The binder here covers a patch of helix, strand and loop where aromatic residues sit beside charged ones, so both greasy packing and well-placed polar groups have something to work with. The target is a DUF4440 domain-containing protein from Demequina, and the binder is a nanobody. The structures and the binding verdicts alike are computed, not measured, so whether any of these designs really binds is unknown.

Target sequence: MDELTLQALEESMWRPETRFDRAYMEAILAPGFLEIGQSGRVWSREDSVGLAPVAIDVHLPLGRLEVVELAPDVAQVRYTSTPEHGSRGAALRSSIWVRTDRWRLQFHQATPTAT

Starting binder sequence: EVQLVESGGGLVQPGGSLRLSCAASDYISSIYNMGWYRQAPGKGREFVAAITRNGVTNYADSVKGRFTISRDNSKNTVYLQMNSLRAEDTAVYYCAAYEVYSAAPPYWGQGTQVTVSS

Here is the predicted structure of the unmutated complex.
Amino acid sequence: MDELTLQALEESMWRPETRFDRAYMEAILAPGFLEIGQSGRVWSREDSVGLAPVAIDVHLPLGRLEVVELAPDVAQVRYTSTPEHGSRGAALRSSIWVRTDRWRLQFHQATPTAT
Amino acid sequence: EVQLVESGGGLVQPGGSLRLSCAASDYISSIYNMGWYRQAPGKGREFVAAITRNGVTNYADSVKGRFTISRDNSKNTVYLQMNSLRAEDTAVYYCAAYEVYSAAPPYWGQGTQVTVSS
Repeated sequence: MDELTLQALEESMWRPETRFDRAYMEAILAPGFLEIGQSGRVWSREDSVGLAPVAIDVHLPLGRLEVVELAPDVAQVRYTSTPEHGSRGAALRSSIWVRTDRWRLQFHQATPTAT
Repeated sequence: EVQLVESGGGLVQPGGSLRLSCAASDYISSIYNMGWYRQAPGKGREFVAAITRNGVTNYADSVKGRFTISRDNSKNTVYLQMNSLRAEDTAVYYCAAYEVYSAAPPYWGQGTQVTVSS
């Protein structure tokens, strides 16, 4: 189980240098990737390989990150994302990573914290 | 139903100013980050500026120092103050709402035309 690798991969989803690099995102997202966003909306893979940089407000490195092996080549990553500024936007998060020739993100879900 | 409505576009001379507004439906400003994009004739849609729920901003290099994005969450409205306008700023400007992790295509407005011409 590659805890340091999975932590770096999860953090790359929050770094502008990788998050807004279309080639990087095309490589890291599994073909069936799907996300349930903090708003409750479901976002497809095509939704997630968007074109333009935007502002990101999250504390990095991520805090206490749990990596749990669910099966050979299947891992769950769990953590809380906390904004760098202000008090709004913290969320509990879960990602499912699957390894074929490399680790790819299969699923992500955010649950907003209480106000 | 989420809706974004832009206003404030128009014809202006080079060096002039315009202020665009984007009125959003109820909860969108409390949940989503907001941004402005533009599309010139024959070009793809390009990023202009974004602002998070907590006020963190980001700008395209071509507009830094001239454009300012701001938001008033109590009115569910985002503004783009455009100063020192140039001919190359001529485009349809679109308001958008986005989530950071997803970075998915946000809800889009219908757009407002900005024309900078002598």

Numbering runs sequentially along each chain as shown, so it won't match the usual antibody schemes.

In the starting model, the binder's third loop does most of the work. Tyr101 reaches among the target's Met13, Trp14, Glu35 and His108, while Glu99, Ser102 and Ala104 lie near Trp43. The second loop covers the target's Val54 to Asp57 stretch and the loops around His85 and Arg88, and the first loop touches Ser39. Each mutant below carries three changes made to the working design, meaning the best one so far, so blame and credit are usually shared.

The first mutant is R53S/N58S/A104L. In the second loop, Arg53 hydrogen-bonds to the target's Gln38, and its backbone bonds to Arg88; Asn58 rests on Ala55. In the third loop, Ala104 sits against Trp43. Introducing R53S/N58S/A104L into the binder lowers its predicted affinity for the target by a wide margin, and the working design stays as it was. The model gives no trustworthy placement for the new side chains. One likely factor is that serine is much shorter than arginine and uncharged, so it can't replace Arg53's reach.

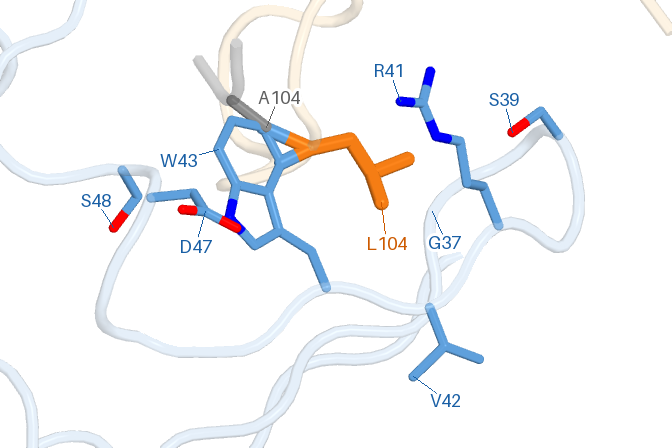
Close-up of A104L, with the old side chain gray, the new one orange and the target's residues blue, among them Trp43, Ser39 and Asp47. The close-ups each come from a single predicted structure, whose polar contacts are dashed; only those that persist from model to model count as bonds in the text.

Next comes R53P/N54V/V56G, all in the second loop. Arg53 has the contacts just described, Asn54 hydrogen-bonds to the backbone of the target's His85 and Arg88, and Val56 packs against His85. Introduced into the working design, R53P/N54V/V56G produces a large predicted loss in binding, so nothing is carried forward. The new arrangement can't be read with confidence. Proline has no polar side chain, so Arg53's bond to Gln38 probably has no substitute.

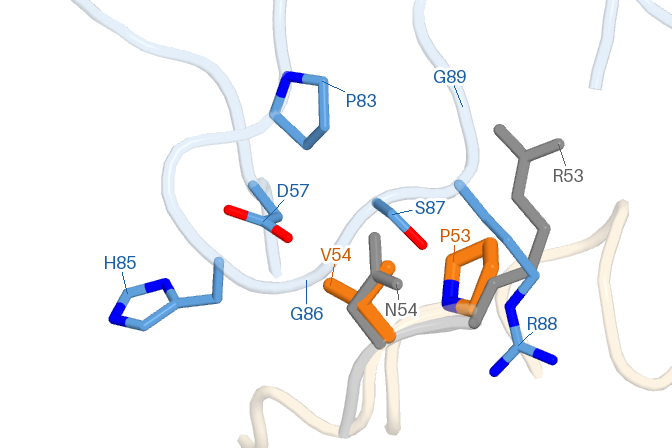
N54V and R53P laid onto the earlier design's pose, near the target's His85, Arg88 and Asp57.

T52N/N54D/Y98A spans two loops. Thr52 packs on the target's Ala55 and Asp57, Asn54 bonds to the backbone of His85 and Arg88, and Tyr98, in the third loop, packs on Val54 and hydrogen-bonds to the backbone of Ala55. With T52N/N54D/Y98A, this binder is predicted to grip the target far worse, and the working design is unchanged. No reliable pose emerges. Alanine at 98 lacks both the ring and the hydroxyl of tyrosine, which may well cost the Val54 and Ala55 contacts.

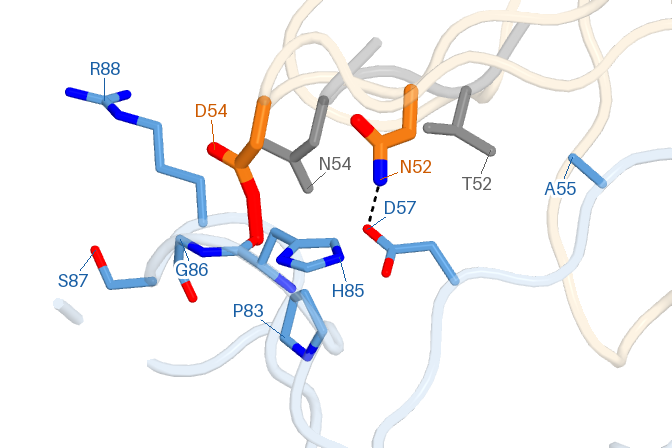
Close-up of N54D and T52N, with the target's Ala55, Asp57, His85 and Arg88.

T52V/A103S/Y107R follows. Thr52 is as before, Ala103 only grazes the target's Arg19 and Phe20, and Tyr107, late in the third loop, stacks its bulk on Arg41 and hydrogen-bonds to it. Under T52V/A103S/Y107R, predicted binding to the target is much worse, and the working design stands. The model doesn't settle on a believable interface. Y107R sets a positive charge where the partner, Arg41, is also positive, so repulsion is a plausible contributor.

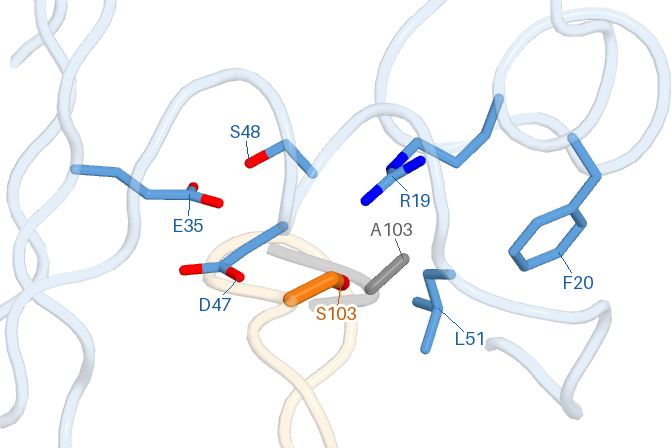
Close-up of A103S, with the target's Arg19, Phe20 and Glu35 among the residues drawn.

Now N54G/Y101F/A104R. Asn54 still bonds to the backbone near His85 and Arg88. Tyr101 hydrogen-bonds to the target's Glu10 and His108, packs among Met13, Trp14, Glu35, Leu105 and His108, and bonds through its backbone to Arg19. Ala104 touches only Trp43. For N54G/Y101F/A104R, the predicted direction of binding is upward, a plain gain, and all three changes enter the working design. Gly54 now merely skims His85. Phe101 gives up the side-chain hydrogen bonds but keeps most of the packing and the backbone bond to Arg19. Arg104 packs on Trp43, Asp47 and Leu51 and forms a salt bridge with Asp47. That opposite-charge pairing is the likeliest source of the gain, though the changes weren't tested apart.

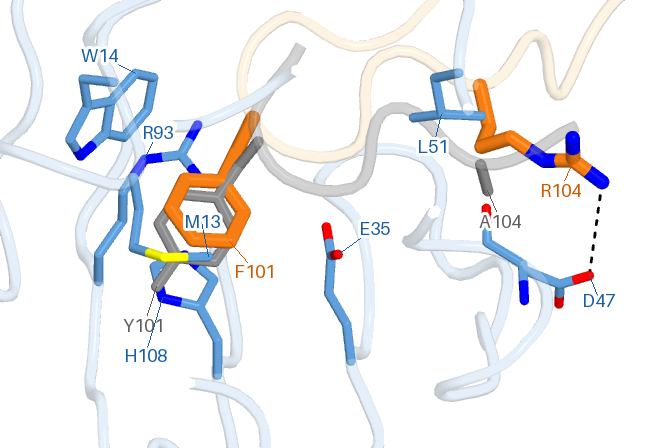
Close-up of Y101F and A104R, with the target's Met13, Trp14, Asp47 and His108.

G54Y/R104E/P106I is built on that updated design. Gly54 hardly meets the target, Arg104 has its Asp47 pairing, and Pro106 packs on Ser39 and Trp43. The G54Y/R104E/P106I mutant's engagement with the target likely fades, and the predicted drop is large; the working design keeps Gly54, Arg104 and Pro106. The interface is left unresolved. Glutamate at 104 would put a negative charge near the negative Asp47, which probably hurts.

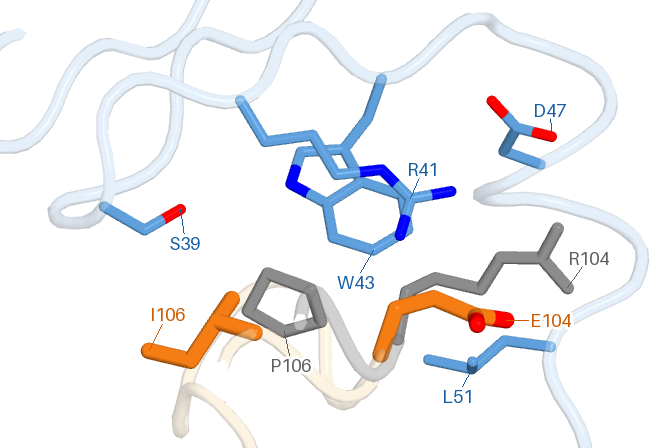
Close-up of R104E and P106I, with the target's Ser39, Trp43, Asp47 and Leu51.

I31R/Y32F/V100D touches the first and third loops. Ile31 packs on the target's Arg88 and Gly89, Tyr32 only brushes Gln38 and Ser39, and Val100 packs on Trp14 and Ile56. Introducing I31R/Y32F/V100D into the binder raises its predicted affinity for the target by a wide margin, and all three changes join the working design. Arg31 now hydrogen-bonds to the backbone of Ala90 and Thr113 and packs on Pro112. Phe32 packs on Ser39. Asp100 keeps the Trp14 and Ile56 contacts and adds packing on Asp57 and a hydrogen bond to its backbone. Thr52 and Asn58 also pick up contacts, while Glu99 and Arg53 lose some. The longer, polar Arg31 probably helps by reaching backbone that isoleucine can't bond to, but its share can't be separated out.

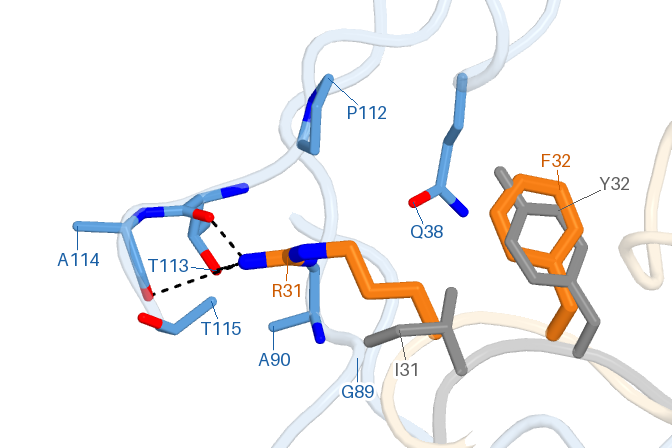
Close-up of I31R and Y32F, with the target's Ala90, Pro112 and Thr113.

Y98L/E99Y/R104Q stays within the third loop. Tyr98 holds Val54 and the Ala55 backbone. Glu99 forms a salt bridge with the target's Arg93 and hydrogen-bonds to Gln38, despite lying close to the like-charged Glu35. Arg104 packs on Trp43, Asp47 and Leu51 and bonds to the Asp47 backbone. Introduced into the working design, Y98L/E99Y/R104Q produces a large predicted loss in binding, and none of it is kept. The resulting contacts can't be trusted. Two charged residues become neutral here, so the attraction to Arg93 and Asp47 is probably weakened.

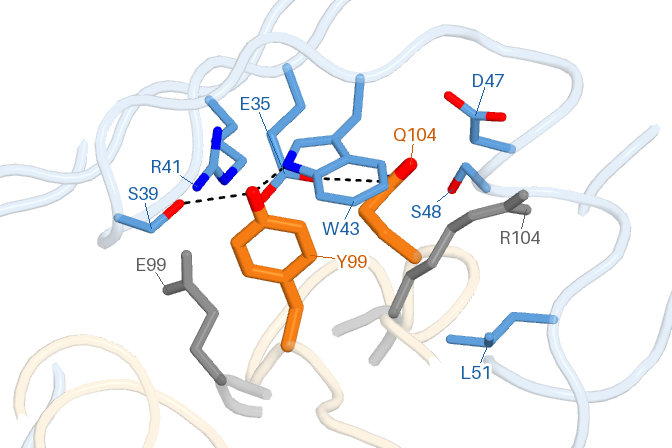
Close-up of E99Y and R104Q, with the target's Glu35, Trp43 and Asp47.

Y98R/S102A/Y107F is next. Tyr98 is as above; Ser102 hydrogen-bonds to the target's Glu35, packs on Trp43 and bonds through its backbone to Arg19; Tyr107 now packs on Ser39. With Y98R/S102A/Y107F, this binder is predicted to grip the target far worse, and the working design is retained. The prediction is too uncertain to show what replaces those contacts. Alanine has no hydroxyl, so the side-chain bond from position 102 to Glu35 must go, and that may be part of the cost.

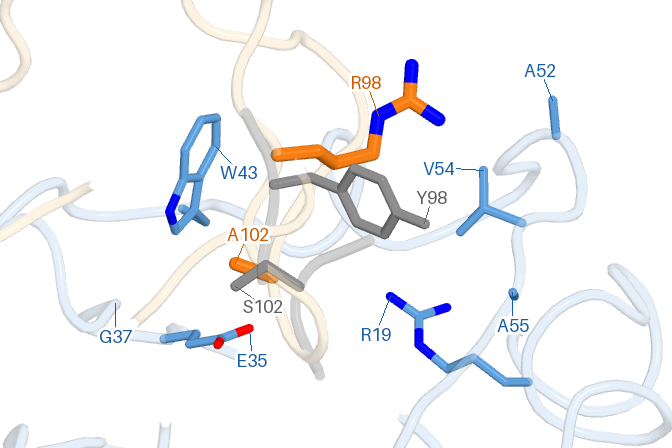
Close-up of S102A and Y98R, with the target's Glu35, Trp43, Val54 and Ala55.

In D100W/F101M/R104F, Asp100 bonds to the Asp57 backbone and packs on Trp14, Ile56 and Asp57; Phe101 packs on Met13, Trp14, Glu35 and His108; Arg104 is as before. Under D100W/F101M/R104F, predicted binding is much worse, and the working design remains. The new side chains have no dependable position. Methionine is greasy but not aromatic, so it may be a poor stand-in for Phe101 beside Trp14 and His108.

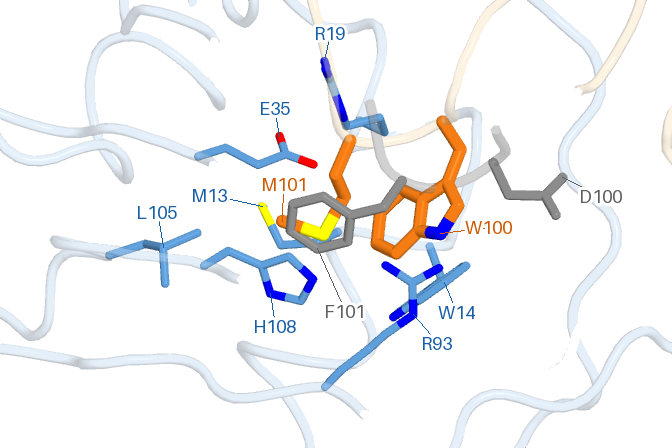
Close-up of F101M and D100W, with the target's Met13, Trp14 and His108.

R31G/N58T/D100T changes one residue in each loop. Arg31 holds the backbone of Ala90 and Thr113, Asn58 bonds to the backbone of Pro53 and Ala55, and Asp100 bonds to that of Asp57. For R31G/N58T/D100T, the predicted direction of binding is downward, and steeply; the working design is unchanged. This time the interface is readable. Gly31 barely grazes Gln38 and Gly89, Thr58 loses the Pro53 bond but keeps the Ala55 one, and Thr100 keeps its bond to Asp57. Glycine has no side chain to replace Arg31's, which is the clearest loss, though it may not account for the whole drop.

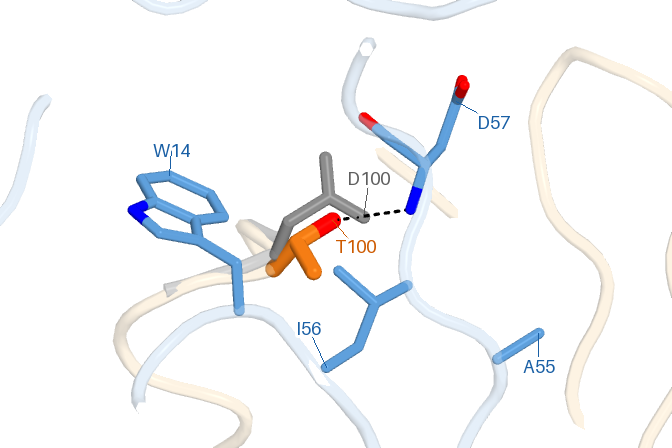
Close-up of D100T, with the target's Trp14, Ala55, Ile56 and Asp57.

R31G/N58L/S102L removes the same Arg31 contacts, along with Asn58's two backbone bonds and Ser102's bond to Glu35. The R31G/N58L/S102L mutant's engagement with the target likely fades, again by a large predicted margin, and no change is adopted. Gly31 makes a backbone bond to Gln38, Leu58 packs on Pro53, Val54 and Ala55, and Leu102 packs on Glu35 and Trp43. The packing is decent, so the likely problem is that leucine's nonpolar side chain can't make the lost hydrogen bonds.

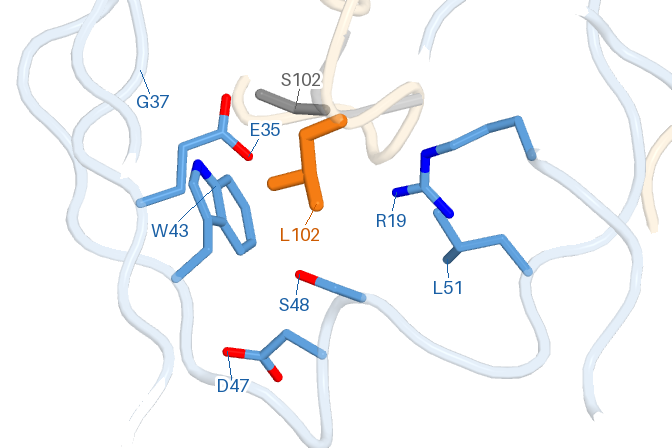
Close-up of S102L, with the target's Arg19, Glu35 and Trp43.

R31S/T52V/F101N again replaces Arg31 and Phe101, together with Thr52, which packs on Ala55, Ile56 and Asp57 and hydrogen-bonds to Asp57. Introducing R31S/T52V/F101N into the binder lowers its predicted affinity by a wide margin, leaving the working design in place. The model offers no clear interface. Asparagine is small and polar, probably a bad match for the Met13 and Trp14 surroundings that Phe101 fills.

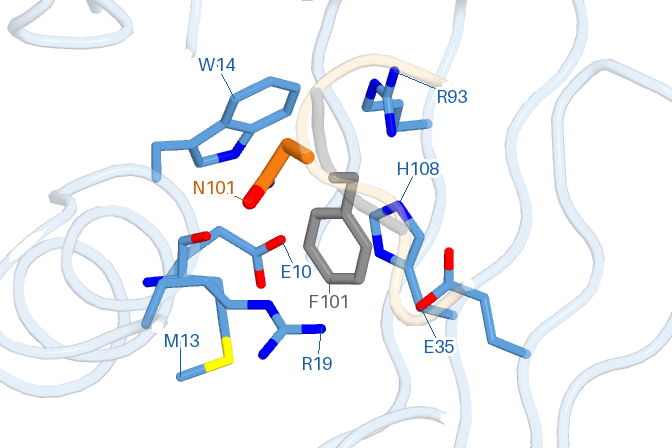
Close-up of F101N, with the target's Met13, Trp14, Glu35 and His108.

R53L/N58D/Y98F takes in Arg53, which now hydrogen-bonds to the Arg88 backbone, plus Asn58 and Tyr98 with the contacts already given. Introduced into the working design, R53L/N58D/Y98F produces a large predicted loss in binding, so it isn't carried on. Leu53 only skims Arg88 and Gly89, Asp58 keeps Ala55 but loses the bond to Pro53, and Phe98 holds no lasting contact. Asp100 does gain a salt bridge with Arg93, evidently not enough to compensate. Phe98 differs from tyrosine only by the missing hydroxyl, which suggests that the bond to Ala55 matters.

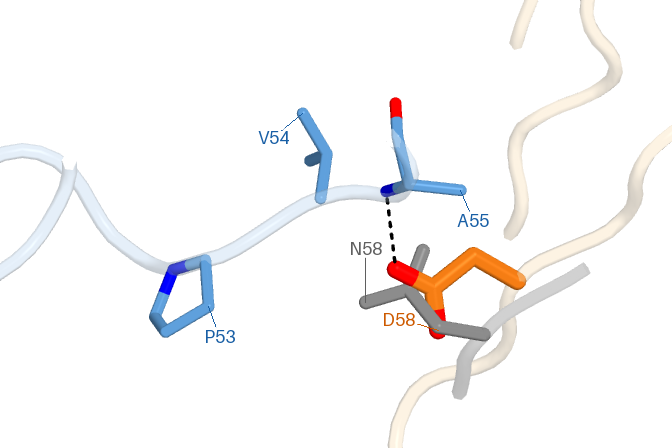
Close-up of N58D, with the target's Pro53, Val54 and Ala55.

In F32R/T52S/N58S, Phe32 packs on Ser39, while Thr52 and Asn58 are as described. With F32R/T52S/N58S, this binder is predicted to grip the target worse, a plain loss rather than a large one, and the working design holds. Arg32 finds no stable partner. Ser52 keeps Asp57 but drops Ala55 and Ile56, and Ser58 keeps the Pro53 bond but loses the one to Ala55. Serine is slightly smaller than threonine, which may explain the thinner packing at 52.

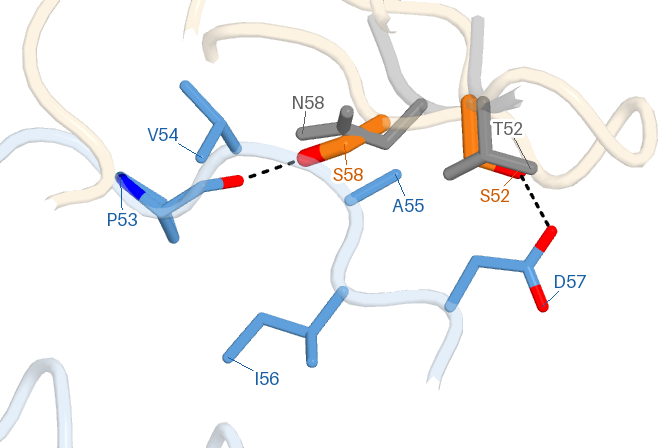
Close-up of N58S and T52S, with the target's Pro53, Ala55, Ile56 and Asp57.

T52G/D100L/R104S alters Thr52, Asp100 and Arg104, which hold Ala55 to Asp57, the Asp57 backbone and the Asp47 region respectively. Under T52G/D100L/R104S, predicted binding to the target is much worse, and the working design is kept. No convincing pose comes out. Glycine strips position 52 of its side chain, so its packing and its bond to Asp57 probably vanish together.

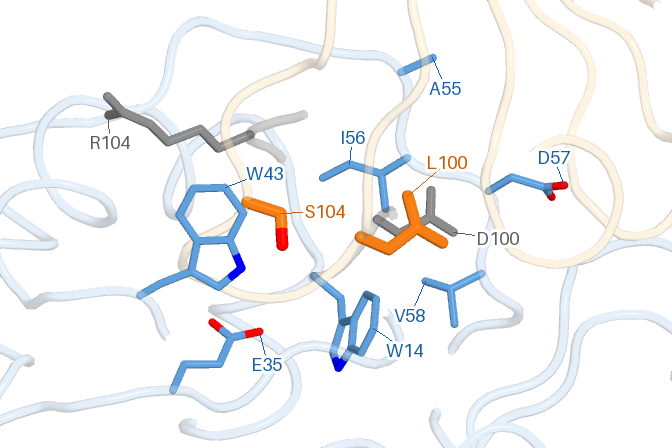
Close-up of D100L and R104S, with the target's Trp14, Trp43, Ile56 and Asp57.

That leaves the I31R/Y32F/V100D mutant, which also carries N54G/Y101F/A104R, as the best overall, predicted to bind far better than the start.

Final binder sequence: EVQLVESGGGLVQPGGSLRLSCAASDYISSRFNMGWYRQAPGKGREFVAAITRGGVTNYADSVKGRFTISRDNSKNTVYLQMNSLRAEDTAVYYCAAYEDFSARPPYWGQGTQVTVSS

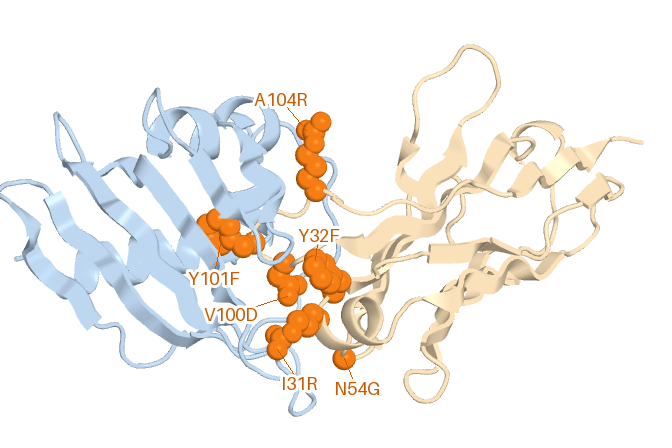
The whole final complex, with the target pale blue, the binder pale orange and the side chains that differ from the start as orange spheres.

So what does this target want? The predictions favor a third loop that does several jobs at once. Position 101 wants an aromatic ring among Met13, Trp14 and His108: tyrosine and phenylalanine both appear in working designs, while methionine and asparagine appear only in losing mutants. Position 104 favors a long, positive side chain near Asp47 and Trp43; leucine, glutamate, glutamine, phenylalanine and serine all sit in mutants that fall. Keep tyrosine at 98 for Val54 and Ala55, glutamate at 99 for Arg93 and Gln38, and the small, hydroxyl-bearing serine at 102 for Glu35. Aspartate at 100 looks good, but threonine keeps its bond to Asp57 in a mutant that still loses, so that bond alone isn't enough.

In the first loop, arginine at 31 is favored for reaching the Ala90 and Thr113 backbone, and phenylalanine at 32 for resting on Ser39. In the second, threonine at 52, arginine at 53 and asparagine at 58 combine modest size or reach with polar groups. Position 54 tolerates glycine, so its original hydrogen bonds seem dispensable.

Avoid negative charge beside Asp47, positive charge beside Arg41, and greasy swaps where a side chain bonds to the target's backbone. Hold these lessons loosely, though: every mutant combines three changes, so the case for any one position is suggestive, not proven.